A phenylalanine on a helix of the target, flanked by an aspartate and a histidine, lies against three side chains of the starting binder. The target is the preprotein translocase subunit SecG from Pasteurellaceae, and the binder is a miniprotein of 82 residues. All structures and binding effects described here are computed predictions, not experimental measurements.

The target sequence is MTETISVNHHTFQTLAIQSLRYCMGRRTFAVIDCVEFIREHWQDLTKHTKAIIIRDLDEALQSHEDDLRDNRGYCYLGDQCDYQKWKNLRKWINSQPSES

The starting binder is GIRVLDVRVLQSRARAILRMRTDFEVDGNRHRRDKEVPFPADATEVTVDPFVNKDGRLYLVIIYIRDGELRITSVFIAPANQ

A model of the two together, with the target as the first chain:
Amino acid sequence: MTETISVNHHTFQTLAIQSLRYCMGRRTFAVIDCVEFIREHWQDLTKHTKAIIIRDLDEALQSHEDDLRDNRGYCYLGDQCDYQKWKNLRKWINSQPSES
Amino acid sequence: GIRVLDVRVLQSRARAILRMRTDFEVDGNRHRRDKEVPFPADATEVTVDPFVNKDGRLYLVIIYIRDGELRITSVFIAPANQ
């Protein structure tokens, strides 16, 4: 069966932010896809969008670490493996050139 | 730069592929790029957004649902006219 696919015209910056926010706390494949998308297109993001992504990542990582410290039985970013993927993305972002 | 004129995307579940046709213009010249990529047969709610980056590269951003989760990926379509 062949299906015609809808074509949308959202802004790229909005898609990147929305994808990040949706995929945090989701299952491993969604996390992998989102991280790869952000890494591949990081240089296509505006300074404003990059700042939002960094802030959202920092807040999510801190929330997860707080959950671990408080022994809550669940953690904001899911299991340790997925948390590490987000942490690795945040570290990778630090290694990227600043831009004006 | 590159200007997108039309995008048509077809999903073939039997072949587990996505077929994409993009019509675009570079310096007044019309081009057509047909591309076929492997794509999960069980993907649903598939949508596509064209995107031209600052280096003049054209991508199609694909958003879909698989196993109840939203997934995002991109496919490179064309280089900028240099």
């Amino acid at each position: 069966m062949t299906e015609t696919i809808s074509v949308n015209h959202h802004t790229f910056q909005t898609l990147a932010i929305q994808s990040l926010r949706y995929c945090m706390g989701r299952r491993t494949f969604a996390v992998i896809d989102c991280v790869e998308f952000i890494r591949e297109h990081w240089q296509d993001l505006t300074k404003h969008t990059k700042a939002i992504i960094i802030r959202d990542l920092d807040e999510a990582l801190q929330s997860h670490e707080d959950d671990l410290r408080d022994n809550r039985g669940y953690c904001y970013l899911g299991d340790q493996c997925d948390y590490q993927k987000w942490k690795n993305l945040r570290k990778w972002i630090n290694s990227q050139p600043s831009e004006s | 730069g590159i200007r997108v004129l039309d995008v048509r995307v077809l999903q073939s579940r039997a072949r587990a592929i996505l077929r994409m046709r993009t019509d675009f213009e570079v310096d007044g010249n019309r081009h057509r790029r047909d591309k076929e990529v492997p794509f999960p047969a069980d993907a649903t709610e598939v949508t596509v957004d064209p995107f031209v980056n600052k280096d003049g590269r054209l991508y199609l951003v694909i958003i879909y649902i698989r196993d109840g989760e939203l997934r995002i990926t991109s496919v490179f379509i064309a280089p900028a006219n240099q």

That phenylalanine, F37, belongs to a helical face of the target that also carries F12, L15, Y22 and D33. The binder covers this face with its fourth, fifth and sixth strands, while its first and fourth strands form backbone hydrogen bonds with the target's extended N-terminal segment. Each step makes one or more substitutions in the template, meaning the best design so far, and is judged against it.

Step 1 makes Q11L in the binder's first strand, where the glutamine pairs through its backbone with target E3 and rests against target I5. The predicted stability of the complex is essentially unchanged, and the template is retained. Leucine keeps both interactions and adds contact with E3, while binder D49 loses a hydrogen bond to the backbone of target H9. The strand pairing appears to accept either side chain.

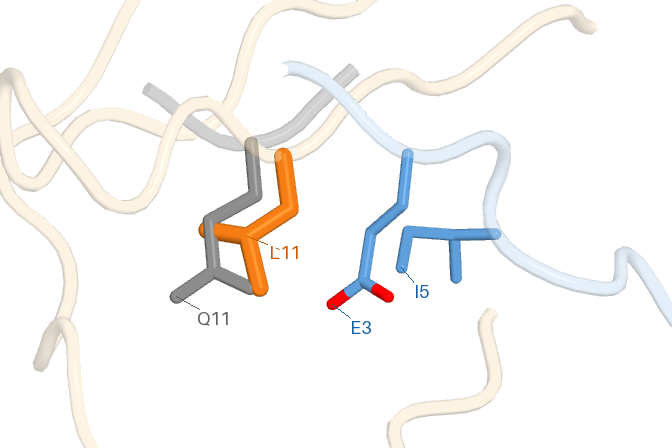
Binder substitution Q11L beside target E3 and I5, with the old side chain in gray, the new one in orange and target residues in blue. Each close-up shows one of several predicted models, with close polar atoms joined by dashes; the description keeps to bonds found in a majority of the models.

Step 2 introduces L70Q in the sixth strand, replacing a leucine that lies against target Y22 and hydrogen-bonds to it through the backbone. The substitution is predicted to stabilize the complex greatly, and the variant becomes the template. Glutamine makes the same contacts, so these do not explain the gain. A polar amide may be better suited to a position near the tyrosine hydroxyl and the solvent.

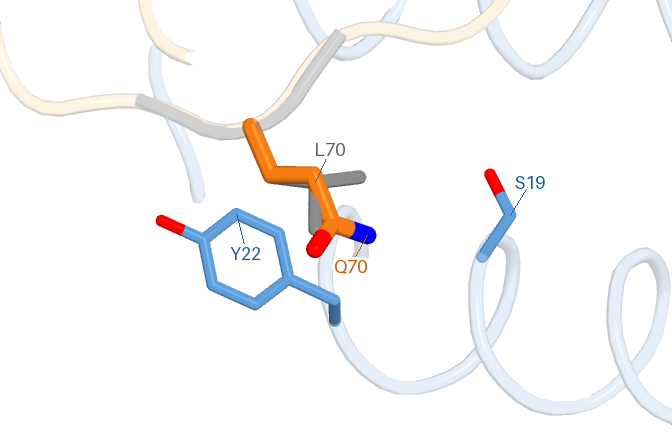
Binder substitution L70Q with target S19 and Y22.

Step 3 pairs R71K with I72A, further along that strand. The arginine forms a salt bridge with target D33 and lies across F29 and A30, while the isoleucine touches target S19 and F37. Together the substitutions are predicted to destabilize the complex, and neither is kept. The binder shifts: K71 now meets target Y22, A72 touches target L15 and bonds through its backbone to S19, and V9 loses its pairing with target I5. New contacts from binder P50 apparently cannot make up for this and for the lost hold on target D33 and F37.

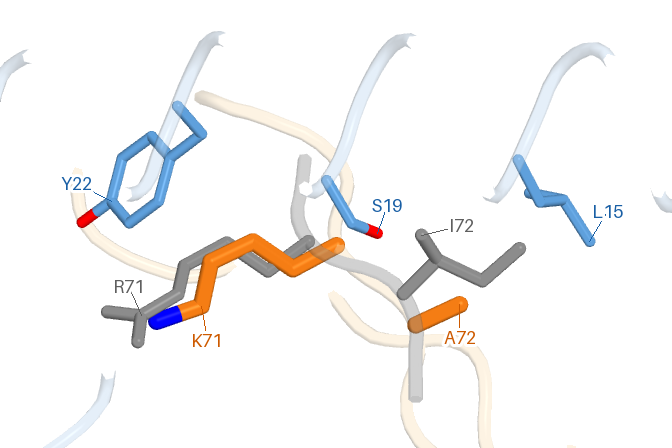
Binder substitutions R71K and I72A with target L15, S19 and Y22, the old binder superimposed on the new pose.

Step 4 combines Y59F, D67G and T73I. In the template, Y59 of the fifth strand rests on target H41, the backbone of loop residue D67 bonds to target R27, and T73 of the sixth strand grazes target F37. Strong destabilization is predicted, and the set is discarded. F59 touches target E40 and H41 and I73 reaches target D33, but G67 has no lasting contact. The binder again shifts, losing the pairing between its V9 and target I5. A more flexible loop or a nonpolar group beside a carboxylate could each be costly.

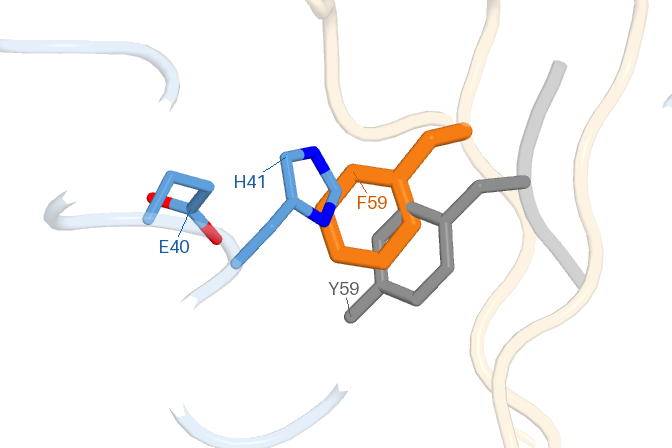
Binder substitution Y59F beside target E40 and H41.

In step 5, N53L replaces a fourth-strand asparagine that hydrogen-bonds to target D44, and I72S replaces the isoleucine lying on target S19 and F37. The pair is predicted to destabilize the complex severely and is dropped. No reliable bound arrangement emerges, so new contacts cannot be assigned. A leucine side chain cannot hydrogen-bond to aspartate, and serine offers little nonpolar surface to a phenyl ring, so either may contribute.

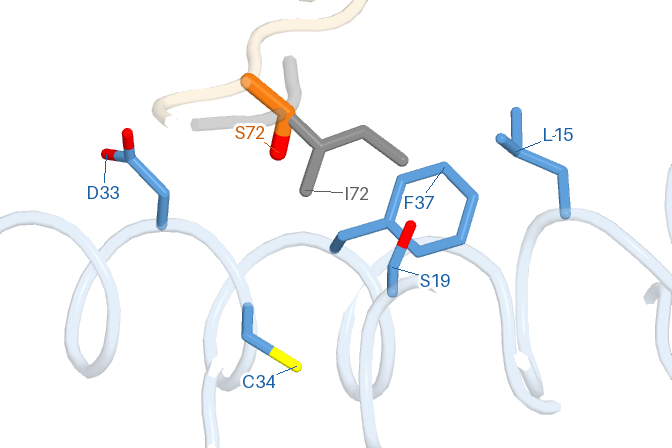
Binder substitution I72S with target L15, S19, D33, C34 and F37.

Step 6 brings together L10F, D49N and S74N. Binder L10, in the first strand, touches target T2 and T4. D49, in the fourth, contacts target N8 and L15 and hydrogen-bonds to H10, while S74, in the sixth, lies on target F37 and bonds to H41. The combination is predicted to destabilize the complex, so the template stands. F10 keeps the same partners, but N49 holds target H10 only by its backbone, and N74 gains a bond to target E40 while leaving F37. Despite some gains elsewhere, binder N53 also loses its bond to target D44, and binder V61 parts from target F12. These scattered losses plausibly add up.

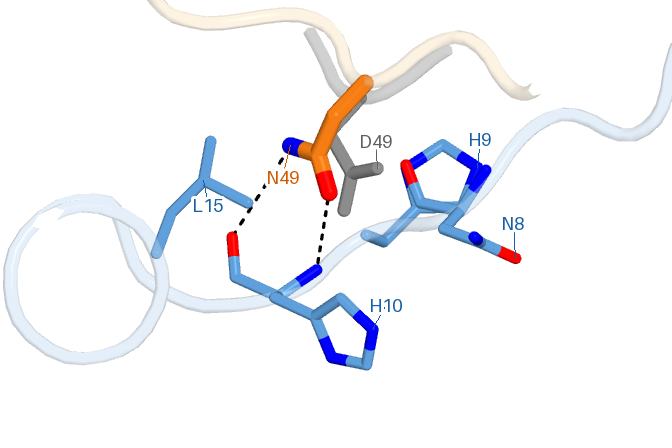
Binder substitution D49N among target N8, H9, H10 and L15.

Step 7 makes Q70T and R71K, altering the glutamine beside target Y22 and the arginine that bridges to target D33. The complex is predicted to be strongly destabilized, and both are set aside. The binder cannot be placed with confidence. Lysine keeps the charge but lacks the reach and the flat guanidinium group of arginine, although the branched threonine may also be responsible.

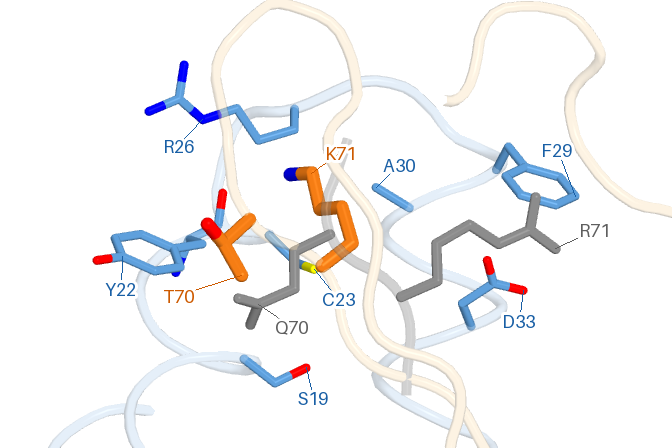
Binder substitutions R71K and Q70T with target S19, Y22, C23, R26, F29, A30 and D33.

Step 8 introduces R30V in the third strand, at a position with no persistent contact with the target. Predicted stability stays about level, and the arginine remains in the template. Valine makes no lasting contact either, which probably explains why so large a chemical change matters so little.

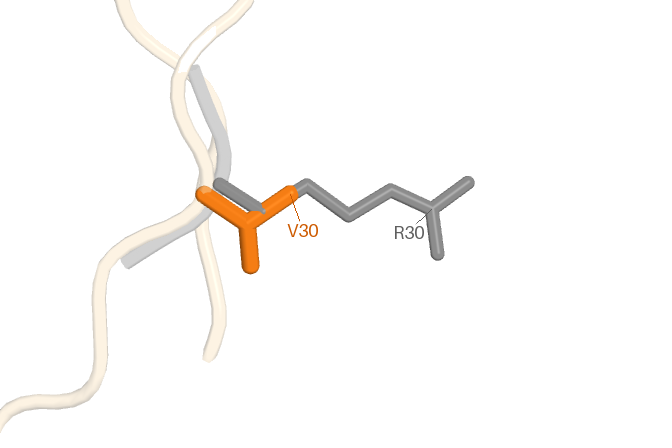
Binder substitution R30V, with no target residue near enough to be drawn.

Step 9 alters consecutive first-strand residues with L10T, Q11L and S12D. Beforehand, L10 touches target T2 and T4, Q11 pairs with target E3 and lies on I5, and S12 brushes target M1 and T2. This set is predicted to stabilize the complex and is carried forward whole. T10 now contacts target T2 and E3, L11 preserves the glutamine's interactions, and D12 only skims T2. Since Q11L alone made little difference in the starting binder, the benefit may come from its neighbours or from the combination. Threonine's preference for strands is one possible contribution.

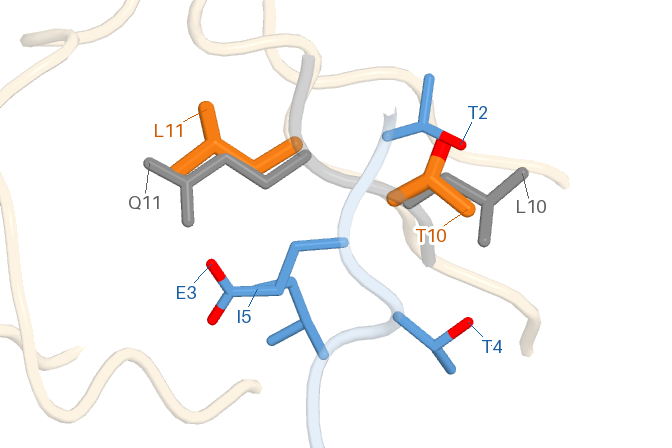
Binder substitutions Q11L and L10T alongside target T2, E3, T4 and I5.

Step 10 couples L11R with R71K. The leucine pairs with target E3 and covers I5, and the arginine spans target F29, A30 and D33. The prediction is a large destabilization, which leaves the template as it is. There is no dependable model of the bound variant. As the substitutions affect separate parts of the interface, both parts may be weakened at once.

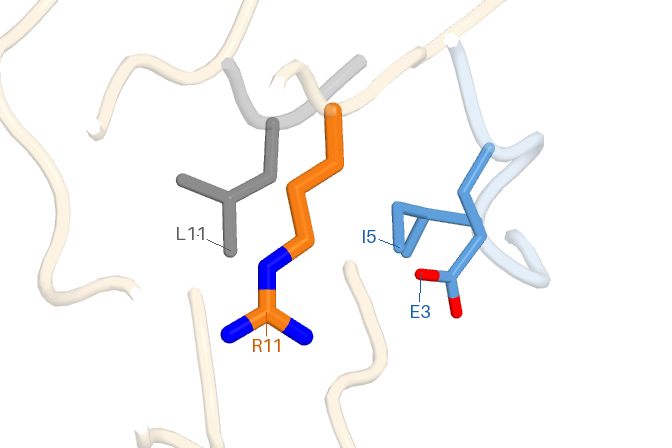
Binder substitution L11R with target E3 and I5.

Step 11 places A16P in a loop and L60N in the fifth strand, where neither original residue has a steady partner on the target. The substitutions are predicted to stabilize the complex, and both enter the template. The new residues likewise make no lasting contact, although binder V9 now also touches target V7. The effect is presumably indirect, perhaps through a loop stiffened by proline or a small adjustment of the sheet.

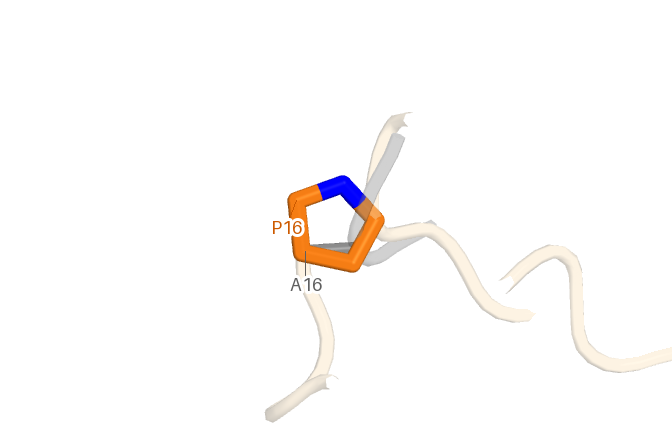
Binder substitution A16P, with no target residue close enough to appear.

Step 12 applies T10E and L11R to the first strand, where the threonine contacts target T2 and E3 and the leucine lies against target E3 and I5. This pair is predicted to destabilize the complex markedly and is not adopted. R11 retains the leucine's contacts, including the backbone bond, whereas E10 touches only T2. So small a change hardly accounts for the result. Repulsion between binder E10 and target E3 is possible, as is a poorer match of arginine to the nonpolar I5.

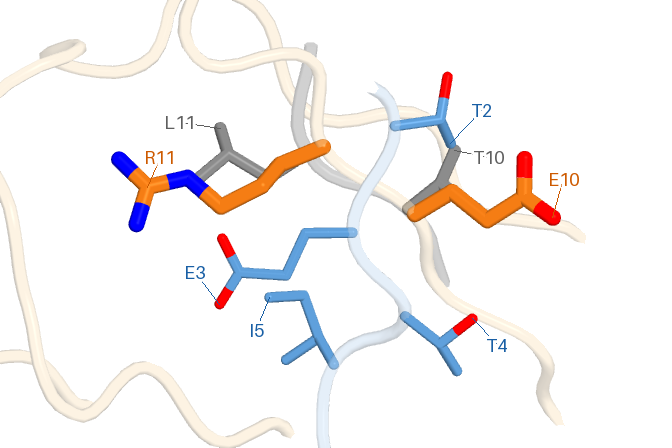
Binder substitutions L11R and T10E next to target T2, E3, T4 and I5.

In step 13, T47W replaces a fourth-strand threonine that lightly touches target I5, S6 and N8, and R71L replaces the partner of target D33. Predicted destabilization is severe, and the template is kept. No trustworthy binding mode is found. Leucine cannot form the salt bridge, and a bulky tryptophan might disturb the adjacent backbone pairing of binder V48 with target S6 and N8.

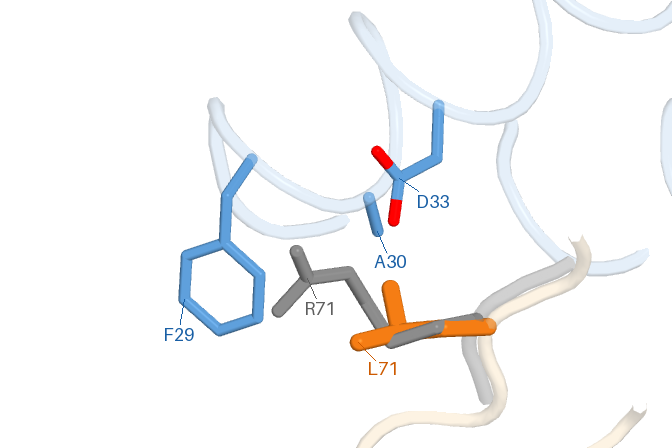
Binder substitution R71L with target F29, A30 and D33.

Step 14 changes the entry to the sixth strand with D67Q, G68I and E69Q. Binder D67 bonds through its backbone to target R27, G68 just reaches target Y22, and E69 touches target A30 while holding R27 by a salt bridge and a hydrogen bond. The set is predicted to destabilize the complex greatly and is rejected. The position of the binder becomes uncertain. Removing negative charge near the target arginine is a likely cost, and isoleucine may resist a turn that glycine allows.

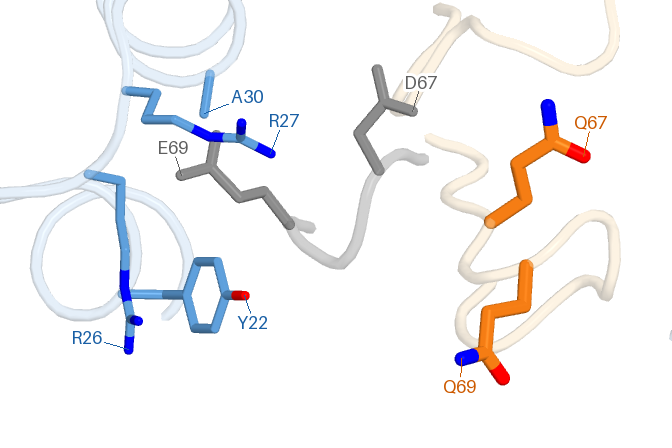
Binder substitutions E69Q and D67Q with target Y22, R26, R27 and A30, the variant superimposed on the earlier design's pose.

Step 15 joins F51W to R71M. The fourth-strand phenylalanine sits against target F12 and D44, and the arginine against target F29, A30 and D33. A much less stable complex is predicted, so neither substitution is retained. The variant has no well-defined placement. Methionine preserves a long side chain without the charge, and tryptophan may be too large for the space beside target F12, but their effects cannot be separated.

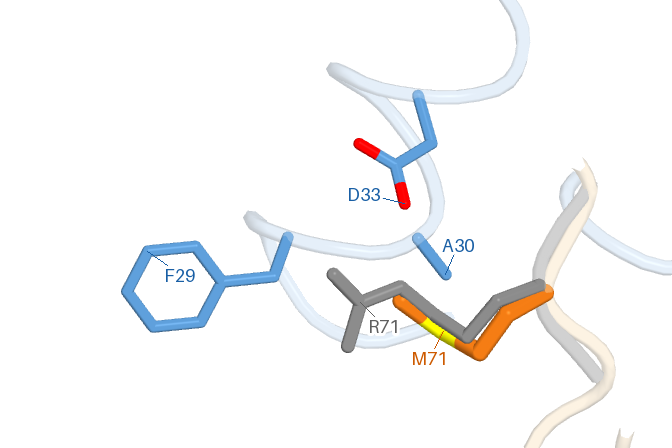
Binder substitution R71M with target F29, A30 and D33.

Step 16 makes V61M in the fifth strand, where the valine nestles among target F12, L15 and F37. On its own, this substitution is predicted to destabilize the complex strongly, and valine stays. No convincing bound structure is obtained. Both residues are nonpolar, which suggests that shape is decisive: the longer methionine probably crowds a patch that the compact valine already fills.

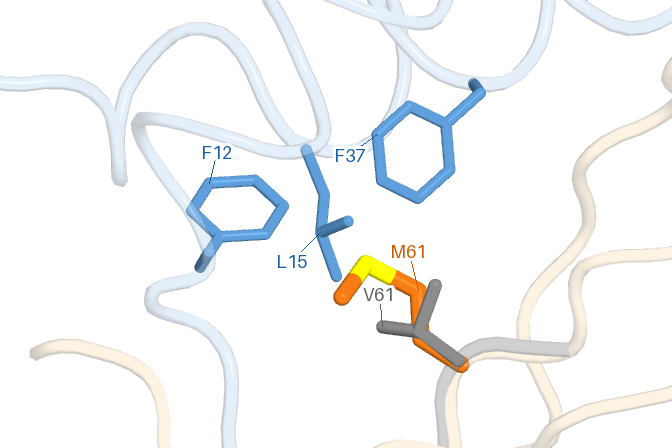
Binder substitution V61M with target F12, L15 and F37.

The best design overall is the template from step 11, which carries L10T, Q11L, S12D, A16P, L60N and L70Q. Its interface is modelled with confidence, and its complex is predicted to be far more stable than that of the starting binder.

Its sequence is GIRVLDVRVTLDRARPILRMRTDFEVDGNRHRRDKEVPFPADATEVTVDPFVNKDGRLYNVIIYIRDGEQRITSVFIAPANQ

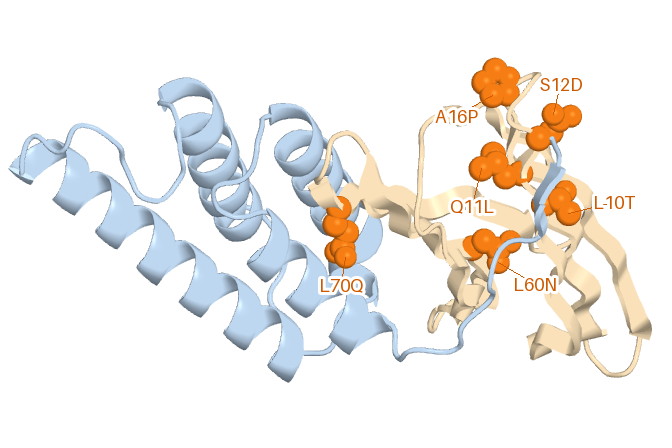
The whole final complex, with the target in pale blue, the binder in pale orange and side chains that differ from the start as orange spheres.

The predictions favor a binder that pairs with the target's N-terminal segment through the backbone of binder positions 9, 11, 13 and 48, and that covers target F12, L15 and F37 with closely fitting nonpolar groups. These are a phenylalanine at binder position 51, an isoleucine at 72 and, on the most direct evidence, a compact valine at 61. Around them, binder R71 and E69 complement the charges of target D33 and R27, while binder D49, N53 and S74 hydrogen-bond to target H10, D44 and H41, respectively. Every variant lacking R71 fares worse, although each also carries another substitution.

The predicted gains lie outside the nonpolar centre, in glutamine at binder position 70, in T10, L11 and D12 as a group, and in P16 together with N60. The predictions argue against a longer side chain at 61 and, less directly because the substitutions come in combinations, against shrinking 72, replacing R71, placing arginine at 11 or reworking the acidic, glycine-containing turn at 67 to 69.